# Fitting an antibody Fv to a DUF3820 family protein

The surface this binder covers is a patch of a DUF3820 family protein, where a loop bearing both charged and hydrophobic side chains lies beside a helix rich in aromatic rings.

Target sequence: MSAIGKQTTDNGQPSMDQQKQLIKLAHTKMPFGKYEGRYLIDLPEYYVVWYHNKGFPKGELGQQLQLIYELKLNGLEHLIRTIKIKFPKP

Starting antibody Fv: VH: EVQLVQSGAEVKKPGSSVKVSCKASGYTFSKLRISWVRQAPGQGLEWMGEIRIEKDETYYAQKFQGRVTITADESTSTAYMELSSLRSEDTAVYYCARGGKDSYSDLFYWGQGTLVTVSS VL: NFMLTQPHSVSESPGKTVTISCTRSSGDIGIEMVQWYQQRPGSAPTTVIYRDDERPSGVPDRFSGSIDSSSNSASLTISGLKTEDEADYYCQSFDPFTVSFVFGGGTKLTVL

A model of the two together, with the target as the first chain:
Amino acid sequence: MSAIGKQTTDNGQPSMDQQKQLIKLAHTKMPFGKYEGRYLIDLPEYYVVWYHNKGFPKGELGQQLQLIYELKLNGLEHLIRTIKIKFPKP
Amino acid sequence: EVQLVQSGAEVKKPGSSVKVSCKASGYTFSKLRISWVRQAPGQGLEWMGEIRIEKDETYYAQKFQGRVTITADESTSTAYMELSSLRSEDTAVYYCARGGKDSYSDLFYWGQGTLVTVSS
Amino acid sequence: NFMLTQPHSVSESPGKTVTISCTRSSGDIGIEMVQWYQQRPGSAPTTVIYRDDERPSGVPDRFSGSIDSSSNSASLTISGLKTEDEADYYCQSFDPFTVSFVFGGGTKLTVL
């Protein structure tokens, strides 16, 4: 079961907690490595696939990278880009 | 330009601790990332850990986890590396180094090194 | 979780070209960028190449870096060798899983 599927209600609507998570994801930048400072949604696919194959780090960053992997796998990156526009960081 | 000046050489007994200082100048201290790298006689470079001063975040090499503590004092623009439970194989030159503005940073600016000798 | 392997030593005559290899033991060399450091006896290391192939200001253009995905390695190439190039050379990369810098074992370059 994908991380995306776990985060929606039975009627397909995200919970308030899940919506807050997606907004935070849209504004999160990679904190280290080759792509430090790049938004997580803008990480190249091969880099996120590398994490998937190696294992995601524990904690919030790892959960976020796993969600980015699932969004890219399912061709849903545009949802995060739309959220970034609709909910700009102050 | 960034300058890193380290404390002087030390002689220590096994089981004790050493704390090496690294005073930085020529850049805003809080924006620095300071790595510690050691080199045993005739051996290669070995990364020990890094502090990101602005966020007070530290990262340690697994080999030194539990024995190394890296700290910074913004009032004196000085970073510190403390290594505890010293052994003879900890005899090395200890360097502080500052990378670029990001984490694929090259270690551009190096301190002069501090020789720590561990002997009975 | 990976090692960077360098030849222990290399030698070459003044004016010639030398290449020092840096082979990654597991995972793709291209997942993170590679840096190269020069260390003369009694001195702290200095950067000669960063981000795979870029030179800091003041480093001569006879120093170059490259990546070879097929051999899973990075290389430092020094052309027009001078006696002042005699030094130890270290490659370095980053392990994003452990958030750690990783150094190669070092290569002693002799210019004779």

Binder residues are marked HC for the heavy chain or LC for the light chain, and unmarked residues belong to the target. Numbering runs sequentially along each chain rather than following an antibody scheme. Every structure and every effect on binding described here is computed, not measured. Each round applies one or more swaps to the running best, which is initially the starting design.

## Around the target loop, from Pro31 to Glu36

Round 1. HC Tyr104, in CDR-H3, rests against Gly33 and Lys34. What happens when HC Tyr104Val trades its ring for a small branched side chain?

Result: Computed binding holds about level, and the swap is not kept. Valine only grazes Gly33 and Glu36, and neighboring HC Ser103 loses much of its hold on the loop. Neither the ring nor those serine contacts seem essential.

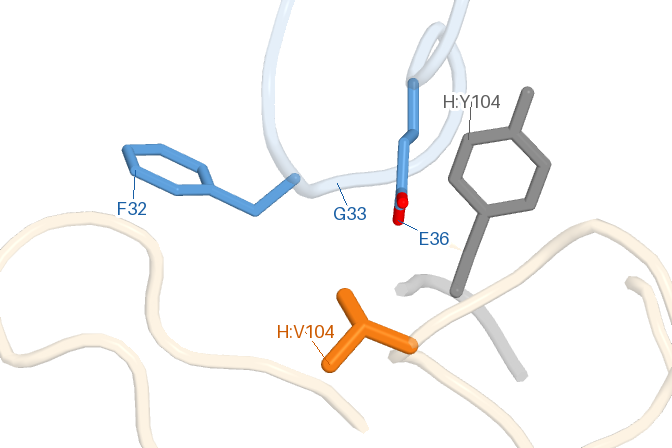
HC Tyr104Val near Phe32, Gly33 and Glu36, with the old binder laid onto the new pose, the old side chain gray, the new one orange and target residues blue. Here and below, any dashes link polar atoms that lie close in one sampled model; the discussion ignores those that don't recur across predictions.

Round 2. HC Ser103 touches Phe32 and hydrogen-bonds to Gly33 and Glu36, while HC Tyr104 meets Gly33 and Lys34. LC Glu32 lies against Gly33 and hydrogen-bonds to Tyr47 and the Lys34 backbone, and LC Phe94 covers Phe32 and Gly33. What comes of combining HC Ser103Asn, HC Tyr104Phe, LC Glu32Arg and LC Phe94Asn?

Result: The variant is expected to be a far weaker binder and is dropped. It cannot be placed reliably on the target. Reversing a charge and removing an aromatic contact are both plausible causes, but the swaps cannot be judged separately.

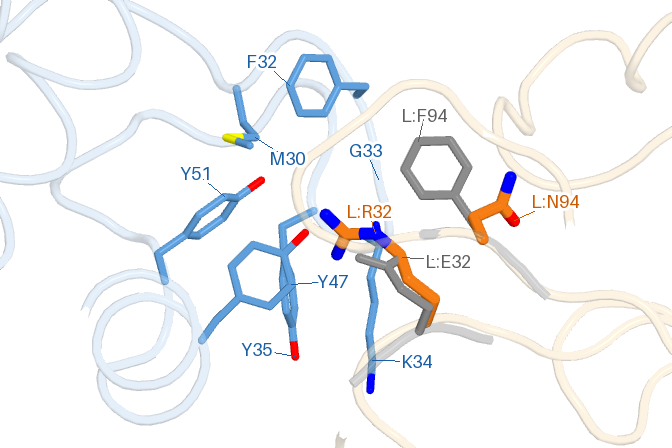
LC Glu32Arg and LC Phe94Asn near Phe32, Gly33, Lys34 and Tyr47, with the variant laid onto the earlier design's pose.

Round 3. HC Arg52, in CDR-H2, donates a hydrogen bond to the backbone of Pro31. How does HC Arg52Val fare?

Result: The prediction hardly moves, so arginine stays. Valine makes no lasting contact, and HC Ser103 loosens as in round 1. The bond to Pro31 appears to contribute little.

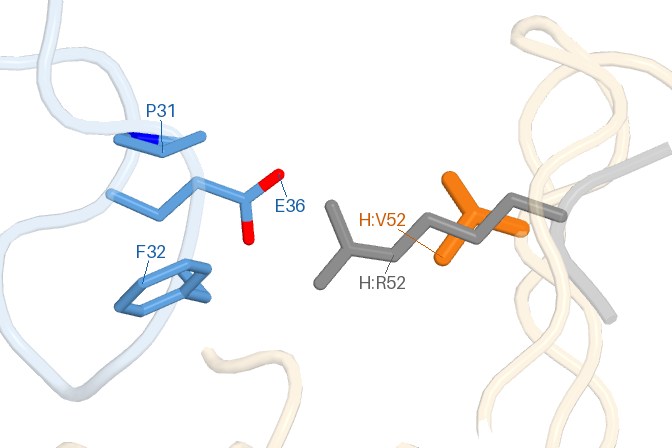
HC Arg52Val beside Pro31, Phe32 and Glu36.

Round 4. HC Ser103 bonds to Glu36 through both its side chain and its backbone, besides engaging Phe32 and Gly33. What does HC Ser103Pro do?

Result: The two designs roughly tie in silico, and serine remains. Proline, which has neither a hydroxyl nor a backbone NH, simply leans on Glu36. Perhaps the serine's hydrogen bonds are worth little more than the bonds to water that they replace.

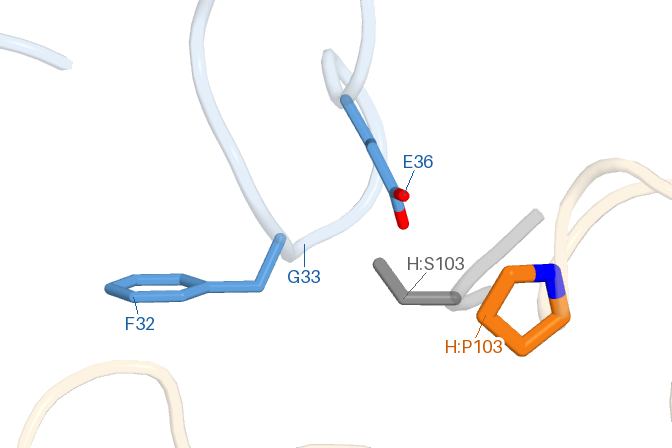
HC Ser103Pro with Phe32, Gly33 and Glu36.

Round 5. LC Glu32, in CDR-L1, links the target's loop and helix by bonding to the Lys34 backbone and Tyr47. What follows from LC Glu32Leu?

Result: Computed binding goes down sharply, and the swap is rejected. No dependable arrangement of the complex emerges. Leucine has similar bulk but its side chain cannot accept hydrogen bonds, which suggests that filling this space is not enough.

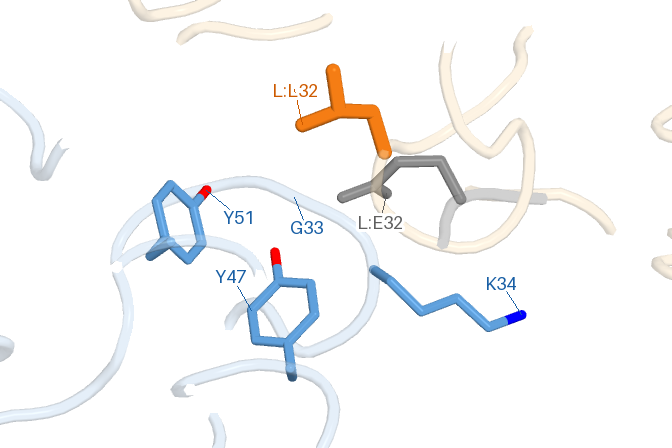
LC Glu32Leu among Gly33, Lys34, Tyr47 and Tyr51.

Round 6. HC Arg33, in CDR-H1, forms a salt bridge with Glu36. Where does HC Arg33Lys leave the design?

Result: Predicted binding is about the same, and arginine is retained. Lysine preserves the salt bridge, although HC Ser103 again sheds contacts. Either positive side chain seems able to partner Glu36.

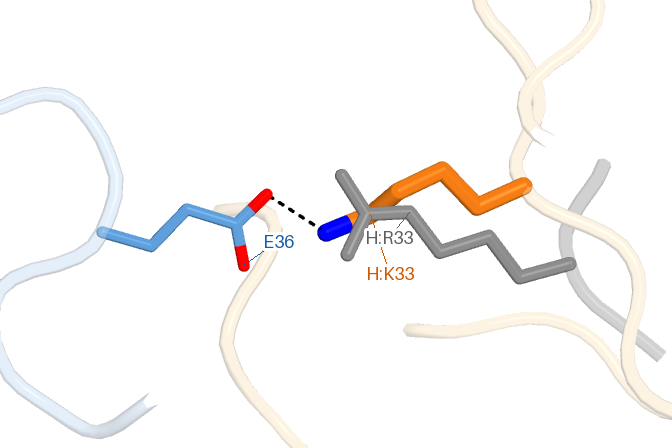
HC Arg33Lys opposite Glu36.

Round 7. Return to LC Glu32 and its bonds to Tyr47 and the Lys34 backbone. What if LC Glu32Gln turns the acid into an amide?

Result: This variant underperforms in silico, so glutamate stays. Its position on the target is uncertain. Glutamine keeps the shape and can still accept a hydrogen bond, which may explain why the setback is milder than with leucine. The site probably prefers a charged carboxylate, in which both oxygens are acceptors.

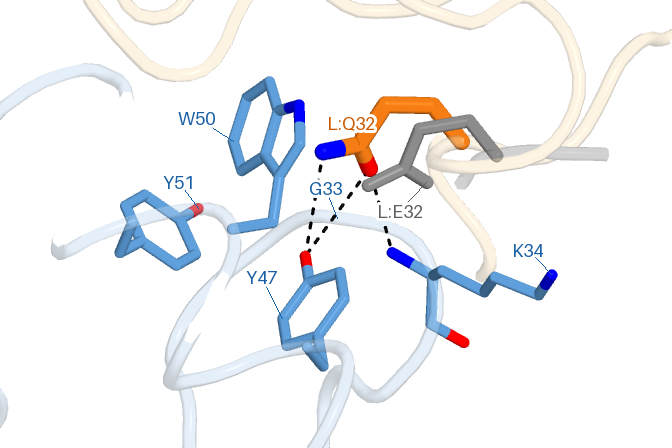
LC Glu32Gln near Gly33, Lys34, Tyr47 and Trp50.

## The rim of the interface and the Lys34 flank

Round 8. HC Lys55, in CDR-H2, has no persistent contact with the target. What is the effect of reversing its charge with HC Lys55Asp?

Result: The variant comes out ahead in the prediction and becomes the running best. Aspartate has no stable partner either, and HC Ser103 loosens once more, so the contacts do not explain the gain. One possibility is longer-range attraction to this lysine-rich target.

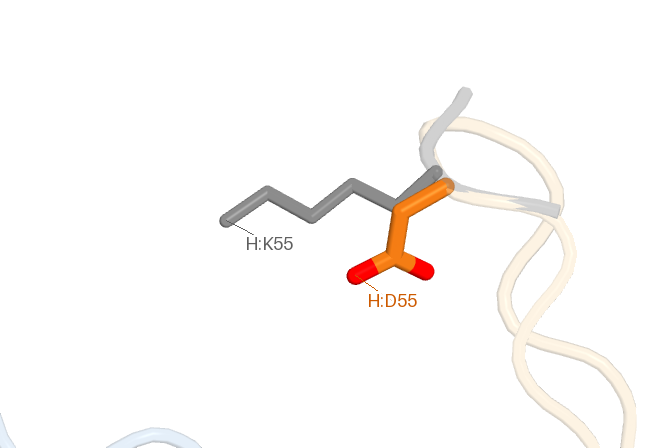
HC Lys55Asp, with no target residue close enough to draw.

Round 9. LC Met33, in CDR-L1, lies against Lys34. How does LC Met33Tyr compare?

Result: Computed binding goes up, and the tyrosine is carried forward alongside HC Asp55. Its partner is still Lys34. A flat ring may support the lysine's long side chain better than flexible methionine does, and could also attract its positive charge.

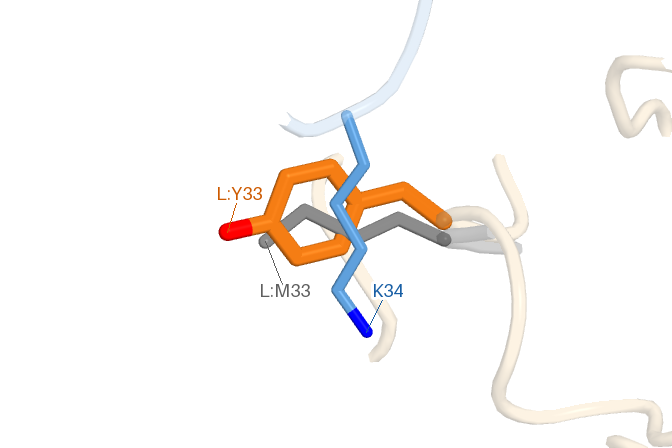
LC Met33Tyr next to Lys34.

Round 10. In CDR-H3, HC Gly99, HC Lys101, HC Ser105 and HC Asp106 all lack a regular partner on the target. What do HC Gly99Pro, HC Lys101Glu, HC Ser105Gln and HC Asp106Val do together?

Result: This design is expected to be a stronger binder, and all four swaps join the running best. Of the new residues, only HC Gln105 settles against the target, at Gly33. Elsewhere, HC Tyr59 loses a contact with Phe32, and LC Phe97 one with Gly55. The glutamine's reach may help, or proline may stiffen the loop, but the credit belongs to the set.

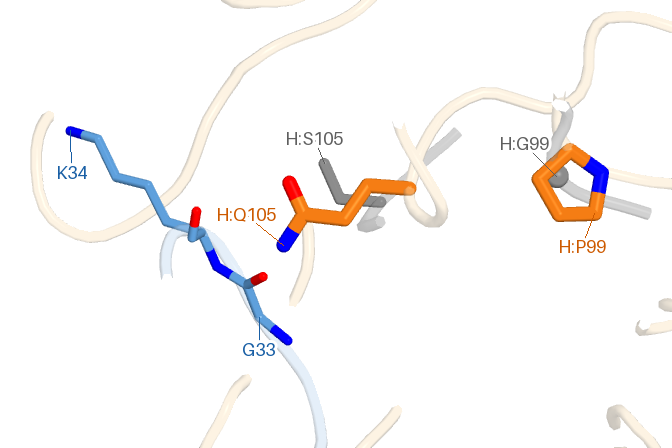
HC Ser105Gln and HC Gly99Pro with Gly33 and Lys34.

## The aromatic helix and the heavy-chain edge

Round 11. In CDR-L3, LC Phe94 covers Phe32 and Gly33, LC Val99 touches Phe32, and LC Pro96 sits on Trp50 while its backbone bonds to Tyr51. HC Arg52 still bonds to Pro31. What happens with HC Arg52Val, LC Phe94His, LC Pro96Tyr and LC Val99Trp?

Result: The combination comes out far behind in the prediction and is discarded. There is no trustworthy placement from which to read contacts. Since HC Arg52Val alone is neutral in round 3, suspicion falls on the light-chain swaps, whose larger rings may crowd Phe32 and Trp50.

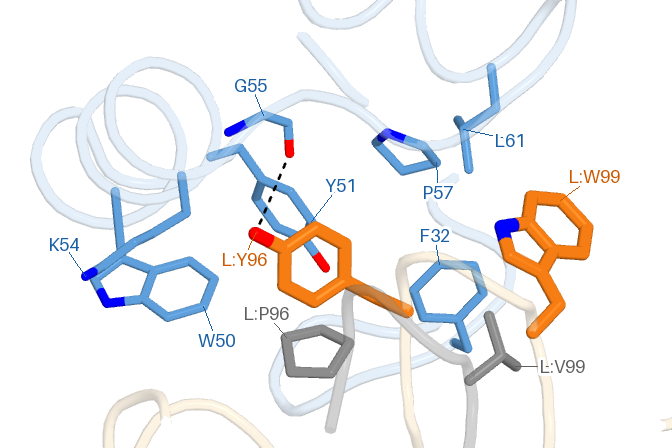
LC Pro96Tyr and LC Val99Trp near Phe32, Trp50, Tyr51 and Lys54.

Round 12. In the running best, HC Tyr104 now rests on Glu36. What does HC Tyr104Pro change?

Result: Computed binding is essentially unchanged, and tyrosine keeps its place. Proline touches Glu36 too. Together with the earlier valine, this suggests that the position has no particular need for an aromatic ring.

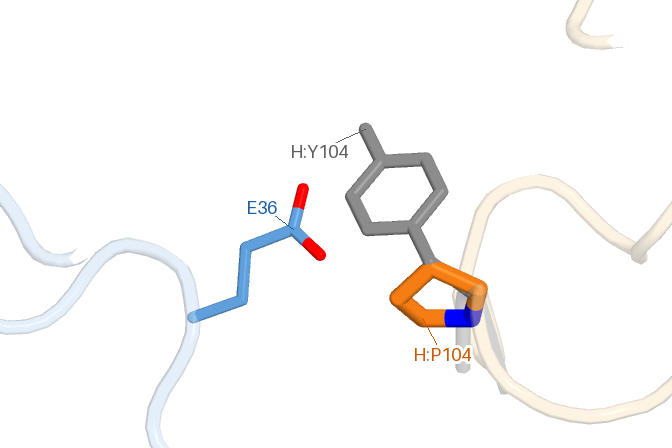
HC Tyr104Pro beside Glu36.

Round 13. HC Lys31, in CDR-H1, makes no sustained contact with the target. How does the charge reversal HC Lys31Glu turn out?

Result: It performs on a par with the running best in silico and is not adopted. Glutamate finds no partner, though LC Phe97 regains its contact with Gly55. If charge explains round 8, the benefit apparently depends on where that charge sits.

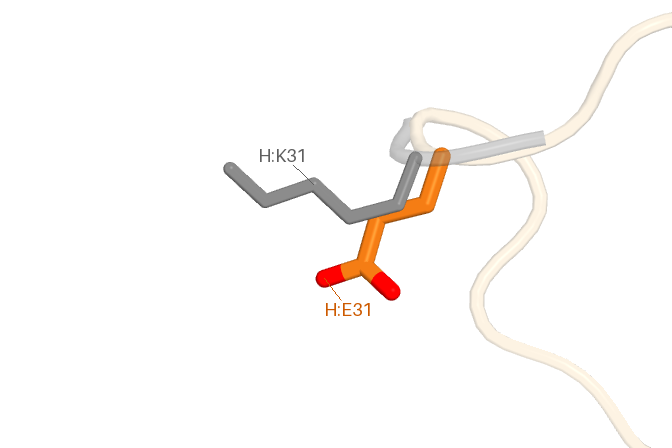
HC Lys31Glu, with no target residue near enough to be shown.

Round 14. HC Arg33 pairs with Glu36, HC Tyr104 leans on that same residue, and LC Phe97 lies against Trp50, Lys54 and Pro57. LC Pro56, in CDR-L2, has no settled contact. What is the combined effect of HC Arg33Ser, HC Tyr104Pro, LC Pro56Ser and LC Phe97Tyr?

Result: Computed binding goes down, and the running best stands. Neither serine engages the target, so the salt bridge is gone, while HC Pro104 still touches Glu36. LC Tyr97 meets Trp50, Tyr51 and Lys54 and bonds to the Gly55 backbone, but LC Pro96 loses its bond to Tyr51. That loss and the missing salt bridge are reasonable suspects, though neither is tested alone.

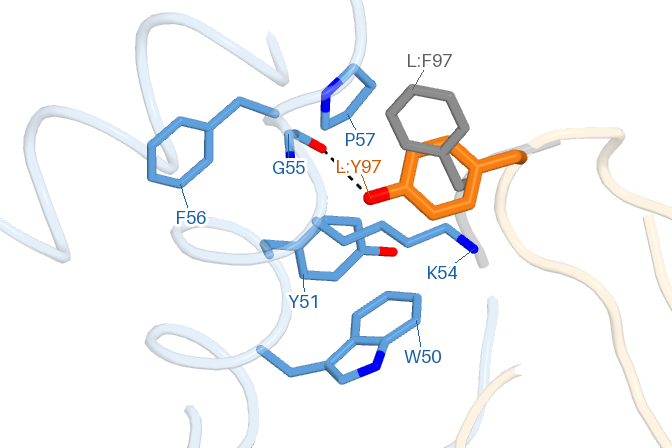
LC Phe97Tyr among Trp50, Tyr51, Lys54, Gly55 and Pro57.

Round 15. The backbone of LC Gly30 bonds to Lys34, and LC Ile31 nestles among Tyr46, Tyr47 and Trp50. LC Pro96 engages Trp50 and Tyr51, and LC Val99 touches Phe32. What comes of making them all aromatic with LC Gly30Tyr, LC Ile31Phe, LC Pro96Tyr and LC Val99Phe?

Result: The variant underperforms by a wide margin in silico and is set aside. How it would sit on the target is unclear. As in round 11, large rings may not fit where compact residues do, and replacing glycine and proline could also reshape the loops.

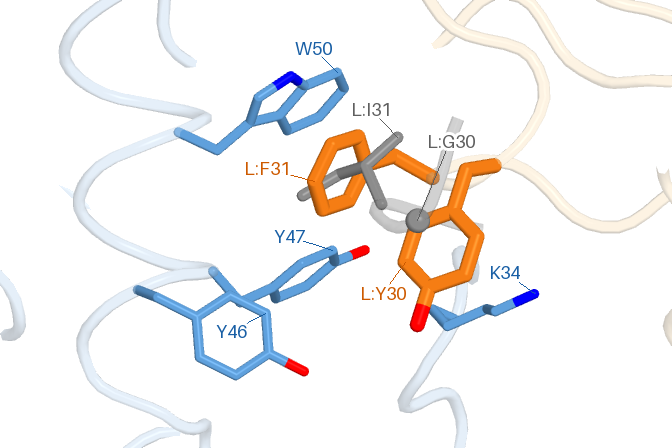
LC Ile31Phe and LC Gly30Tyr near Lys34, Tyr46, Tyr47 and Trp50.

## The interface as a whole

The best design overall comes from round 10 and carries HC Lys55Asp, HC Gly99Pro, HC Lys101Glu, HC Ser105Gln, HC Asp106Val and LC Met33Tyr. It is expected to be a much stronger binder than the starting design, although its interface is modelled with only moderate confidence.

Final design: VH: EVQLVQSGAEVKKPGSSVKVSCKASGYTFSKLRISWVRQAPGQGLEWMGEIRIEDDETYYAQKFQGRVTITADESTSTAYMELSSLRSEDTAVYYCARPGEDSYQVLFYWGQGTLVTVSS VL: NFMLTQPHSVSESPGKTVTISCTRSSGDIGIEYVQWYQQRPGSAPTTVIYRDDERPSGVPDRFSGSIDSSSNSASLTISGLKTEDEADYYCQSFDPFTVSFVFGGGTKLTVL

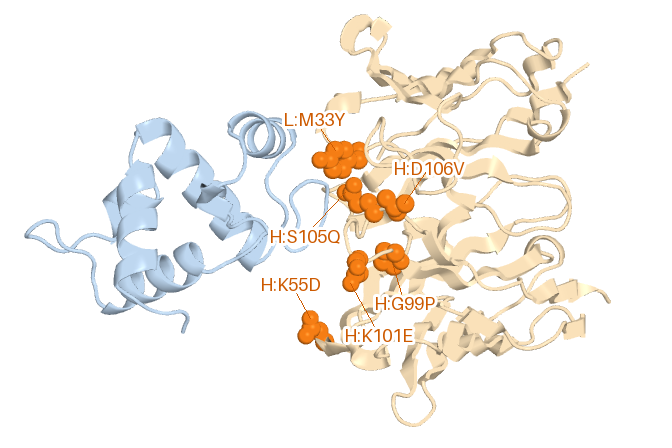
The whole final complex, with the target pale blue, the binder pale orange and side chains that differ from the start as orange spheres.

What does this target want from a binder? The predictions favor an interface carried largely by the light chain. The clearest preference is for glutamate at LC 32, joining Tyr47 to the Lys34 backbone, with tyrosine favored over methionine at LC 33, against Lys34. Compact LC Ile31, LC Pro96 and LC Val99 meet the target's rings, supported by aromatic LC Phe94 and LC Phe97, though these positions are tested only in groups.

On the heavy chain, the predictions favor aspartate at HC 55, the revised CDR-H3 as a set, and probably a positive side chain at HC 33 facing Glu36. HC 31, HC 52, HC 103 and HC 104 tolerate the single swaps tried. The changes to avoid, on this computed evidence, are removing the carboxylate at LC 32 and loading the compact light-chain positions with several bulky aromatics at once.